Engineer: A tyrosine sits amid this site, with small polar residues on one side and lysines and an arginine on the other. The target is an HTH cro/C1-type domain-containing protein from Priestia koreensis: MMQEQNIRFRDITIDDDVERLMVLRKRYNLRQYELANAIGVSENYLGAIENRVNPLTKKMIRKLDTYLEEMLWR

The starting binder is a 92-residue minibinder: NVPLTRDEAEVLEDLTLELLESVSNGDYKKLKKIIKKAIKVARKNKTAVRRLKRAYKLAEEIQKHPEKEPEASKKINKLLTKLNEIVEAALQ

Structure prediction before any mutation:
């Protein structure tokens, strides 16, 4: 299905989980090693995910969700 | 070829994280140890076992011939990515 859409800069959504991860990490002002430490994985592993060498697994998404929930409910 | 049970897939989900982390760290000794555990869990799923055995052989190749690591590690990553797909499908 093709639809003409006027996409504004402010209306752009992030559909890609890896792009979402990187945007969220930067939004919370976290270096890769800081986020890796916070969720209990190696910096190399997180870096491999962001470089798309390793998949962003559902287990990792749950670890990220748990961390974000803790940050929001401080 | 027997599909993974939910219990097997839950254990493999944790092991797959450890496998992917080990490869990203370049820790092939740890990778091989975890592969052996994963094979025991997935033993009835021939597709998973075949991919794990192939990843094991590639890890041995890297240990014997370190110059092959760039190409062999990419193959290991691809095999583990496909293993993860099997695991996540079983958990849906």
């Amino acid at each position: 299905m093709m639809q003409e859409q006027n996409i504004r800069f402010r209306d752009i959504t992030i559909d890609d989980d890896v792009e979402r991860l990187m945007v969220l990490r930067k939004r919370y002002n976290l270096r890769q090693y800081e986020l890796a430490n916070a969720i209990g994985v190696s910096e190399n592993y997180l870096g491999a995910i962001e470089n798309r060498v390793n998949p962003l697994t559902k287990k990792m998404i749950r670890k990220l969700d748990t961390y974000l929930e803790e940050m929001l409910w401080r | 070829n027997v599909p993974l049970t939910r219990d097997e897939a839950e254990v493999l989900e944790d092991l797959t994280l450890e496998l992917l982390e080990s490869v990203s760290n370049g820790d092939y000794k740890k990778l091989k140890k975890i592969i052996k555990k994963a094979i025991k869990v997935a033993r009835k799923n021939k597709t998973a076992v075949r991919r794990l055995k192939r990843a094991y052989k590639l890890a041995e190749e890297i240990q014997k011939h370190p110059e092959k690591e760039p190409e062999a590690s990419k193959k290991i990553n691809k095999l583990l990515t496909k293993l993860n797909e099997i695991v996540e499908a079983a958990l849906q």

Analyst: Its first and fourth helices meet that site. Below, residues numbered 40 to 63 are the target's, and all others are the binder's. Structures and outcomes alike are computed by comparing predicted interfaces, not measured.

Engineer: Each step alters the parent, the best design so far. Is serine in place of Asn77, on helix 4, enhancing, neutral or detrimental?

Analyst: Enhancing, as predicted. Asparagine only grazes Val53 and Asn54. Serine rests against Val53 and hydrogen-bonds to Asn54, so the shorter side chain seems to fit this loop better. Ser77 joins the parent.

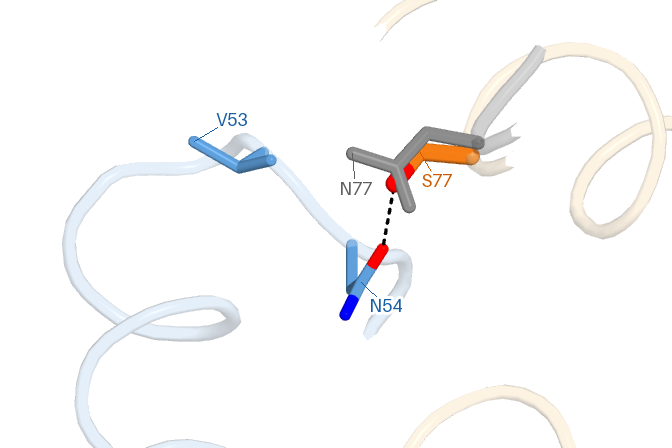
Serine in place of Asn77 near Val53 and Asn54, with the old side chain gray, the new one orange and target residues blue. Each close-up shows one of several predicted models, with close polar atoms joined by dashes; some don't hold up in repeat predictions, and the text doesn't count them.

Engineer: Gain, loss or no change from tryptophan in place of Glu88, also on helix 4?

Analyst: A large predicted loss. Glutamate lies against Lys58 and hydrogen-bonds to its backbone. Tryptophan touches Thr57 and Lys58, but gives up that bond and a negative charge that probably suits the lysine.

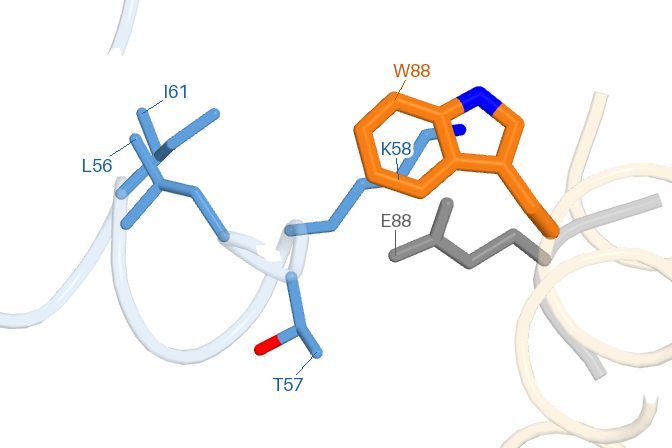
Tryptophan in place of Glu88, beside Thr57 and Lys58.

Engineer: True or false: serine in place of Asn25, on helix 1, weakens predicted binding.

Analyst: True, greatly. Asparagine hydrogen-bonds to Ser42 and Asn44, whereas serine, apparently too short, hardly reaches either. Leu17 also loses touch with Lys63.

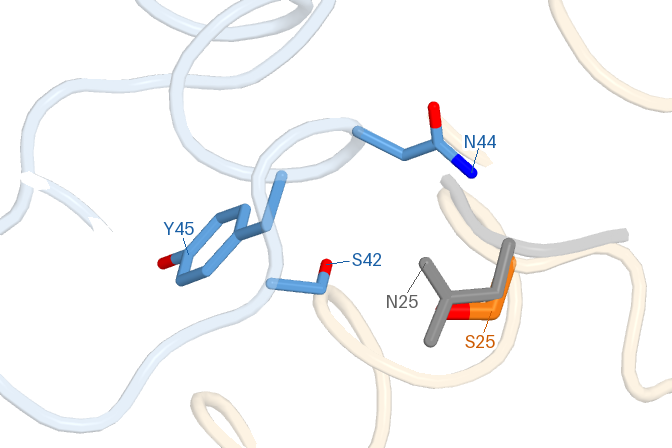
Serine in place of Asn25, beside Ser42 and Asn44.

Engineer: How would you classify methionine in place of Asn84, on helix 4?

Analyst: Strongly detrimental in the model. Both side chains touch Thr57, but Leu17 shifts toward Thr57 and away from Tyr45, Met60 and Lys63. The longer side chain may disturb how helix 1 sits.

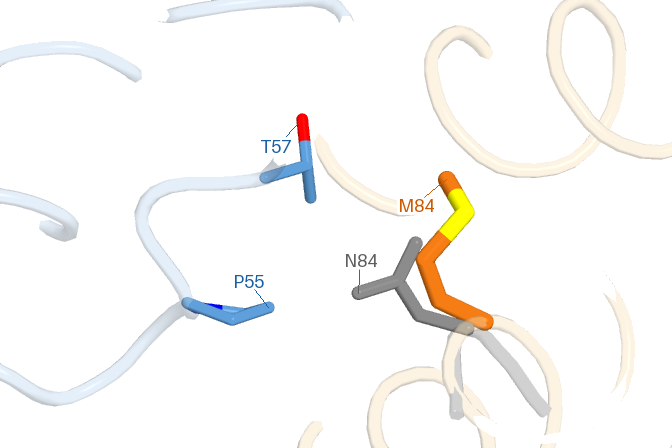
Methionine in place of Asn84, beside Pro55 and Thr57.

Engineer: Gain, loss or no change from arginine in place of Glu88?

Analyst: A large predicted loss. The variant cannot be placed reliably, so its contacts are unknown. A positive charge where glutamate meets Lys58 plausibly brings repulsion.

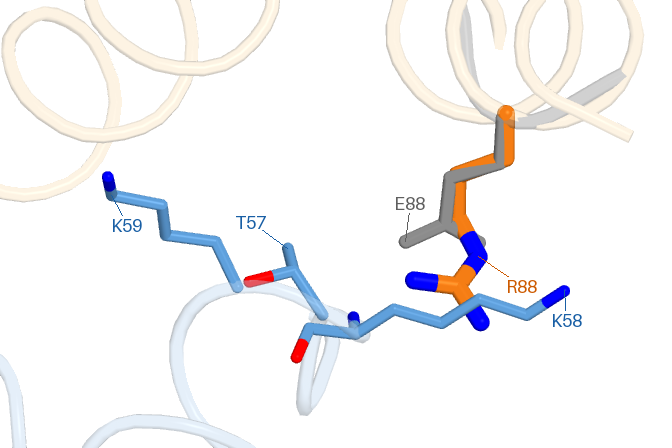
Arginine in place of Glu88, overlaid on the parent's pose near Lys58 and Lys59.

Engineer: True or false: alanine in place of Ser24, on helix 1, loosens the modelled binding.

Analyst: False; it is roughly equal. Alanine keeps the contacts with Asn44 and Tyr45, and the serine's hydrogen bond to Asn54 appears dispensable. The parent retains serine.

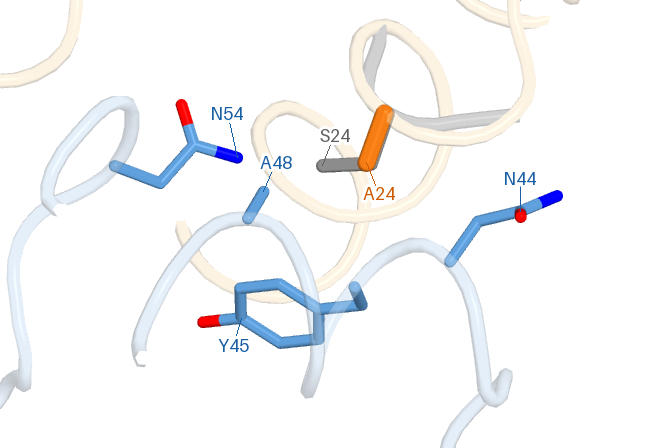
Alanine in place of Ser24, beside Asn44, Tyr45 and Asn54.

Engineer: Is tryptophan in place of Glu13, on helix 1, enhancing, neutral or detrimental?

Analyst: Strongly detrimental, by prediction. Glutamate touches Lys59 and forms a salt bridge with Arg62. Tryptophan lies against both, but its ring evidently cannot make up for the charge pairing.

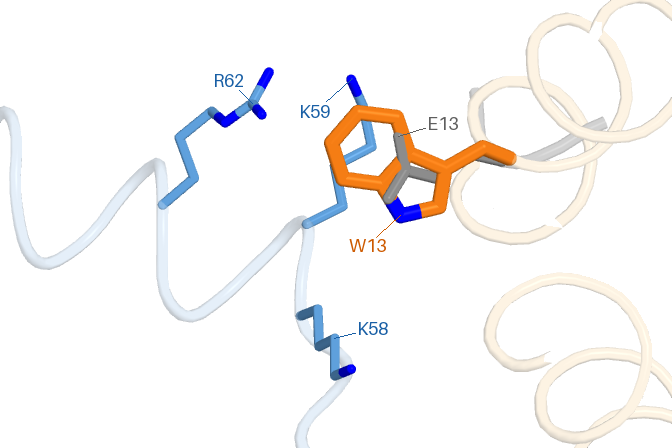
Tryptophan in place of Glu13, beside Lys59 and Arg62.

Engineer: Gain or loss from serine in place of Glu21, on helix 1, or no change?

Analyst: A computed loss. Glutamate lies against Ser42 and Tyr45 and hydrogen-bonds to the Ser42 backbone. Serine scarcely reaches them, and that bond disappears. Ser24 also trades its bond to Asn54 for one to the Tyr45 backbone.

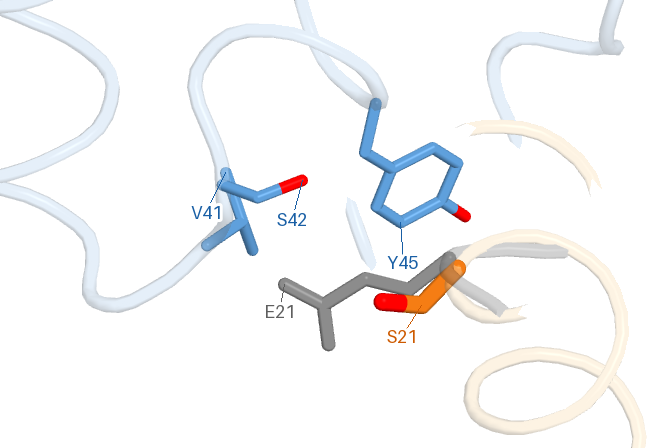
Serine in place of Glu21, beside Ser42 and Tyr45.

Engineer: True or false: with methionine in place of Glu21, the variant binds less tightly than the parent.

Analyst: True, as modelled. Methionine reaches Val41 and Tyr45 but makes no bond to Ser42, so length alone seems insufficient. Leu20 also loses its backbone hydrogen bond to Asn54, and Leu17 leaves Met60 and Lys63.

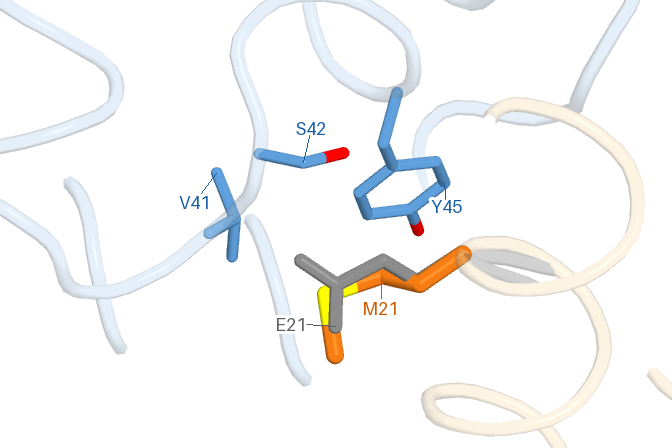
Methionine in place of Glu21, beside Val41, Ser42 and Tyr45.

Engineer: How does isoleucine in place of Thr81, on helix 4, classify?

Analyst: Detrimental in the prediction. Either residue touches Pro55, but with isoleucine, Leu20 loses its hold on Asn54 and Pro55, backbone bond included. The extra bulk may push the loop away from helix 1.

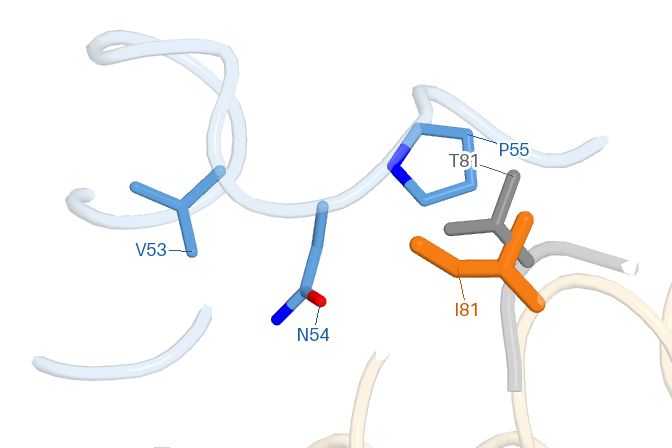
Isoleucine in place of Thr81, beside Asn54 and Pro55.

Engineer: Gain, loss or no change from arginine in place of Glu13?

Analyst: A large computed loss, with no trustworthy arrangement of the complex. Replacing the acidic partner of Arg62 with another arginine probably turns attraction into repulsion.

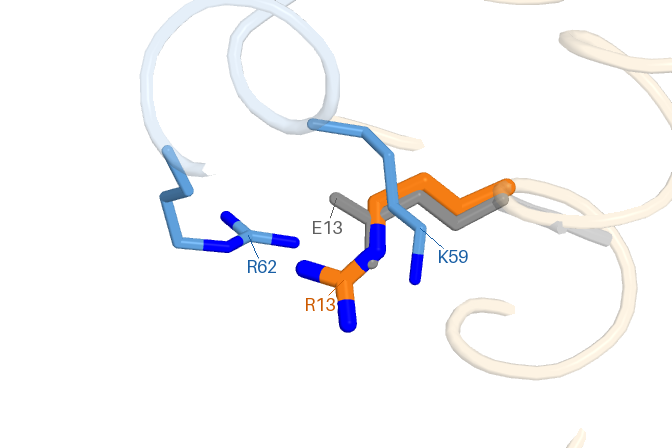
Arginine in place of Glu13, overlaid on the parent's pose near Lys59 and Arg62.

Engineer: True or false: glutamate in place of Leu17, on helix 1, weakens predicted binding.

Analyst: False; it is predicted to bind more tightly. Leucine touches Tyr45, Lys59, Met60 and Lys63. Glutamate gives up Met60 but stays against Tyr45 and Lys59 and forms salt bridges with both lysines, likely suiting this positive patch better. The parent now carries Glu17 and Ser77.

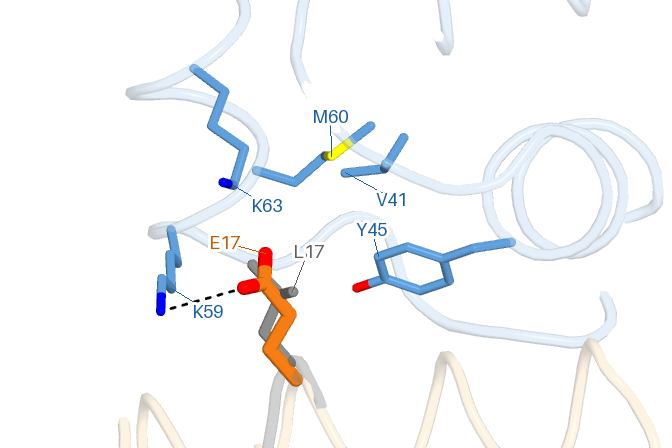
Glutamate in place of Leu17, among Tyr45, Lys59, Met60 and Lys63.

Engineer: Is tyrosine in place of Glu21 enhancing, neutral or detrimental?

Analyst: Strongly detrimental, as computed. In this parent, Glu21 hydrogen-bonds to both the backbone and side chain of Ser42. Tyrosine touches Val41, Ser42 and Tyr45 but makes neither bond, and its ring may be what displaces Glu17 from Tyr45.

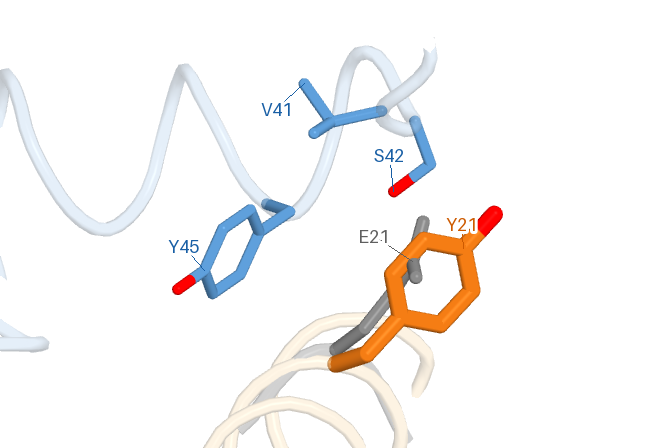
Tyrosine in place of Glu21, beside Val41, Ser42 and Tyr45.

Engineer: Gain, loss or no change from arginine in place of Glu21?

Analyst: A predicted loss. Arginine touches Val41 and Tyr45 and bonds to the Gly40 backbone instead of Ser42. It also brings positive charge near Lys63, which may add to the cost.

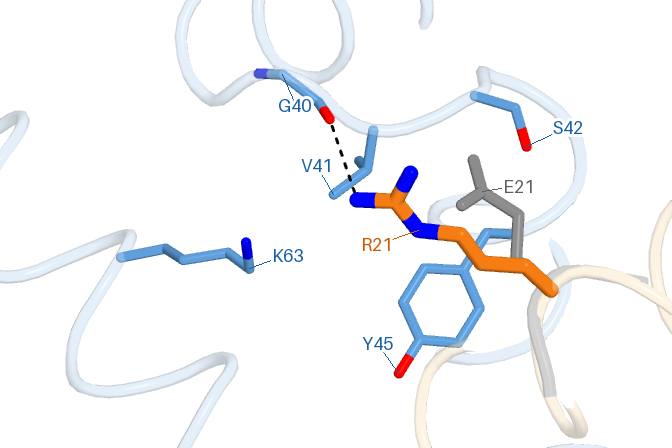
Arginine in place of Glu21, near Gly40, Ser42, Tyr45 and Lys63.

Engineer: True or false: leucine in place of Gln92, the binder's last residue, loosens the modelled binding.

Analyst: False; it is about equal. Both side chains merely brush Lys58, and the parent keeps glutamine.

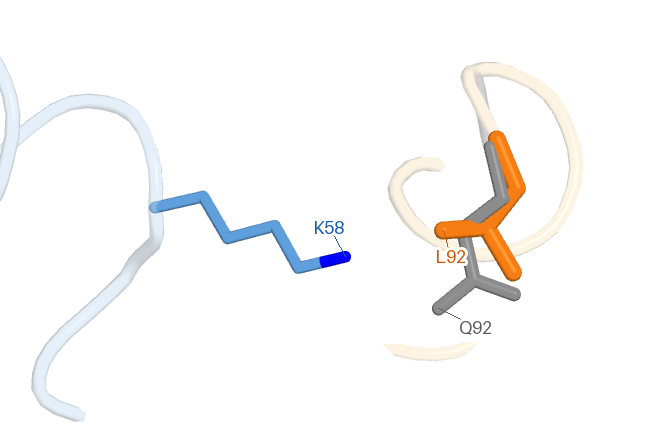
Leucine in place of Gln92, near Lys58.

Engineer: How would you classify serine in place of Leu20, on helix 1?

Analyst: Detrimental in the model. Leucine touches Tyr45, Asn54 and Pro55, with a backbone hydrogen bond to Asn54. Serine keeps only Tyr45, and Ser77 loses its own bond to Asn54. Leucine's nonpolar bulk seems to steady this loop against both helices.

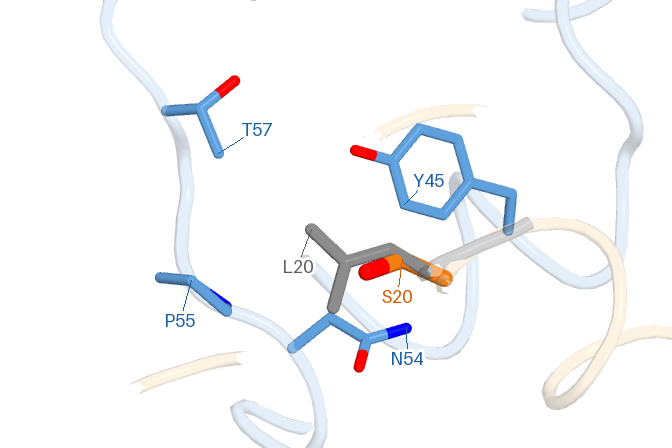
Serine in place of Leu20, beside Tyr45, Asn54 and Pro55.

Engineer: Gain, loss or no change from aspartate in place of Glu88?

Analyst: Essentially no predicted change, so glutamate stays. Aspartate touches Lys58 without the backbone bond; given tryptophan and arginine, charge seems to matter more than that bond. Glu17 meanwhile swaps its salt bridges for hydrogen bonds to Tyr45 and Thr57, so those bridges may not be its only useful arrangement.

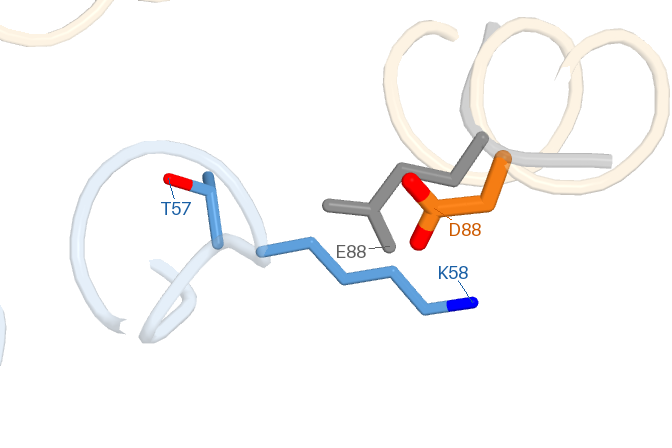
Aspartate in place of Glu88, beside Thr57 and Lys58.

Engineer: True or false: with glutamine in place of Glu21, the variant binds less tightly than the parent.

Analyst: False; predicted binding is roughly equal, and the parent is unchanged. Glutamine keeps the Ser42 backbone bond and the contacts with Ser42 and Tyr45, though the side-chain bond goes, as does Glu17's bridge to Lys59. Serine, methionine, tyrosine and arginine all lack that backbone bond, suggesting it matters more here than negative charge.

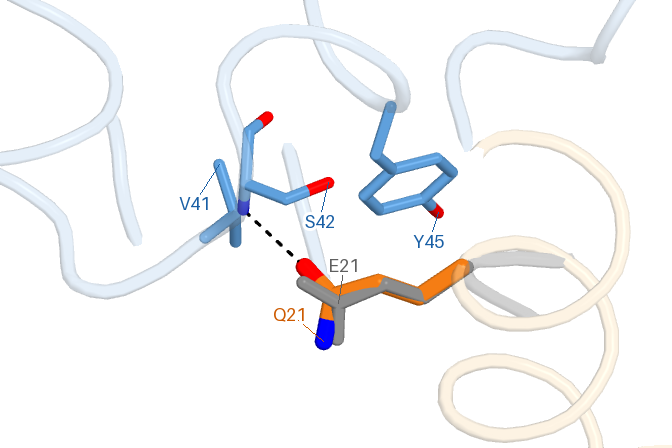
Glutamine in place of Glu21, beside Ser42 and Tyr45.

Engineer: Is alanine in place of Gln92 enhancing, neutral or detrimental?

Analyst: Neutral by prediction, and not carried forward. Glutamine's faint touch on Lys58 gives way to no lasting contact, so this end seems to contribute little.

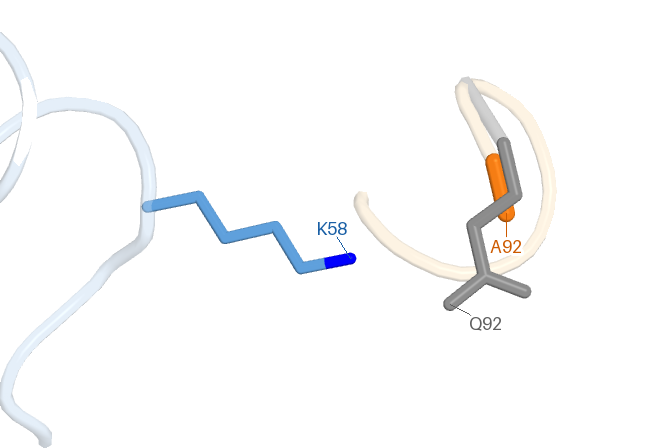
Alanine in place of Gln92, near Lys58.

Engineer: Which design comes out best overall?

Analyst: The one with Ser77 and Glu17. Its interface is modelled with confidence, and it is predicted to bind better than the start: NVPLTRDEAEVLEDLTEELLESVSNGDYKKLKKIIKKAIKVARKNKTAVRRLKRAYKLAEEIQKHPEKEPEASKKISKLLTKLNEIVEAALQ

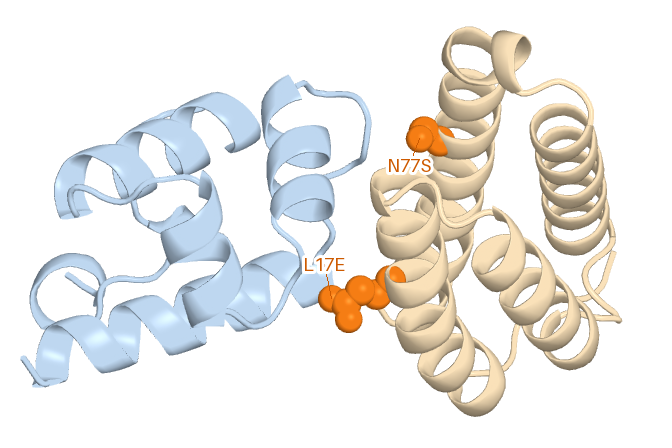
The final complex, with the target pale blue, the binder pale orange and the changed side chains as orange spheres.

Engineer: What does this target want from a binder?

Analyst: The predictions favor acidic side chains facing Lys58, Lys59, Arg62 and Lys63: glutamate at 13 and 17, and glutamate or aspartate at 88. Asp14 also pairs with Lys59, though no step tests it. Near Ser42 and Asn44, they favor hydrogen-bonding groups with enough reach: glutamate or glutamine at 21, and asparagine at 25. Along the loop from Val53 to Thr57, they favor leucine at 20, backed by the compact, polar Ser77, Thr81 and Asn84. Position 24 accepts serine or alanine, and 92 tolerates both substitutions tried.

They disfavor arginine or aromatic rings at 13, 21 and 88, larger nonpolar residues at 81 and 84, methionine at 21, and shortening 20, 21 or 25 to serine.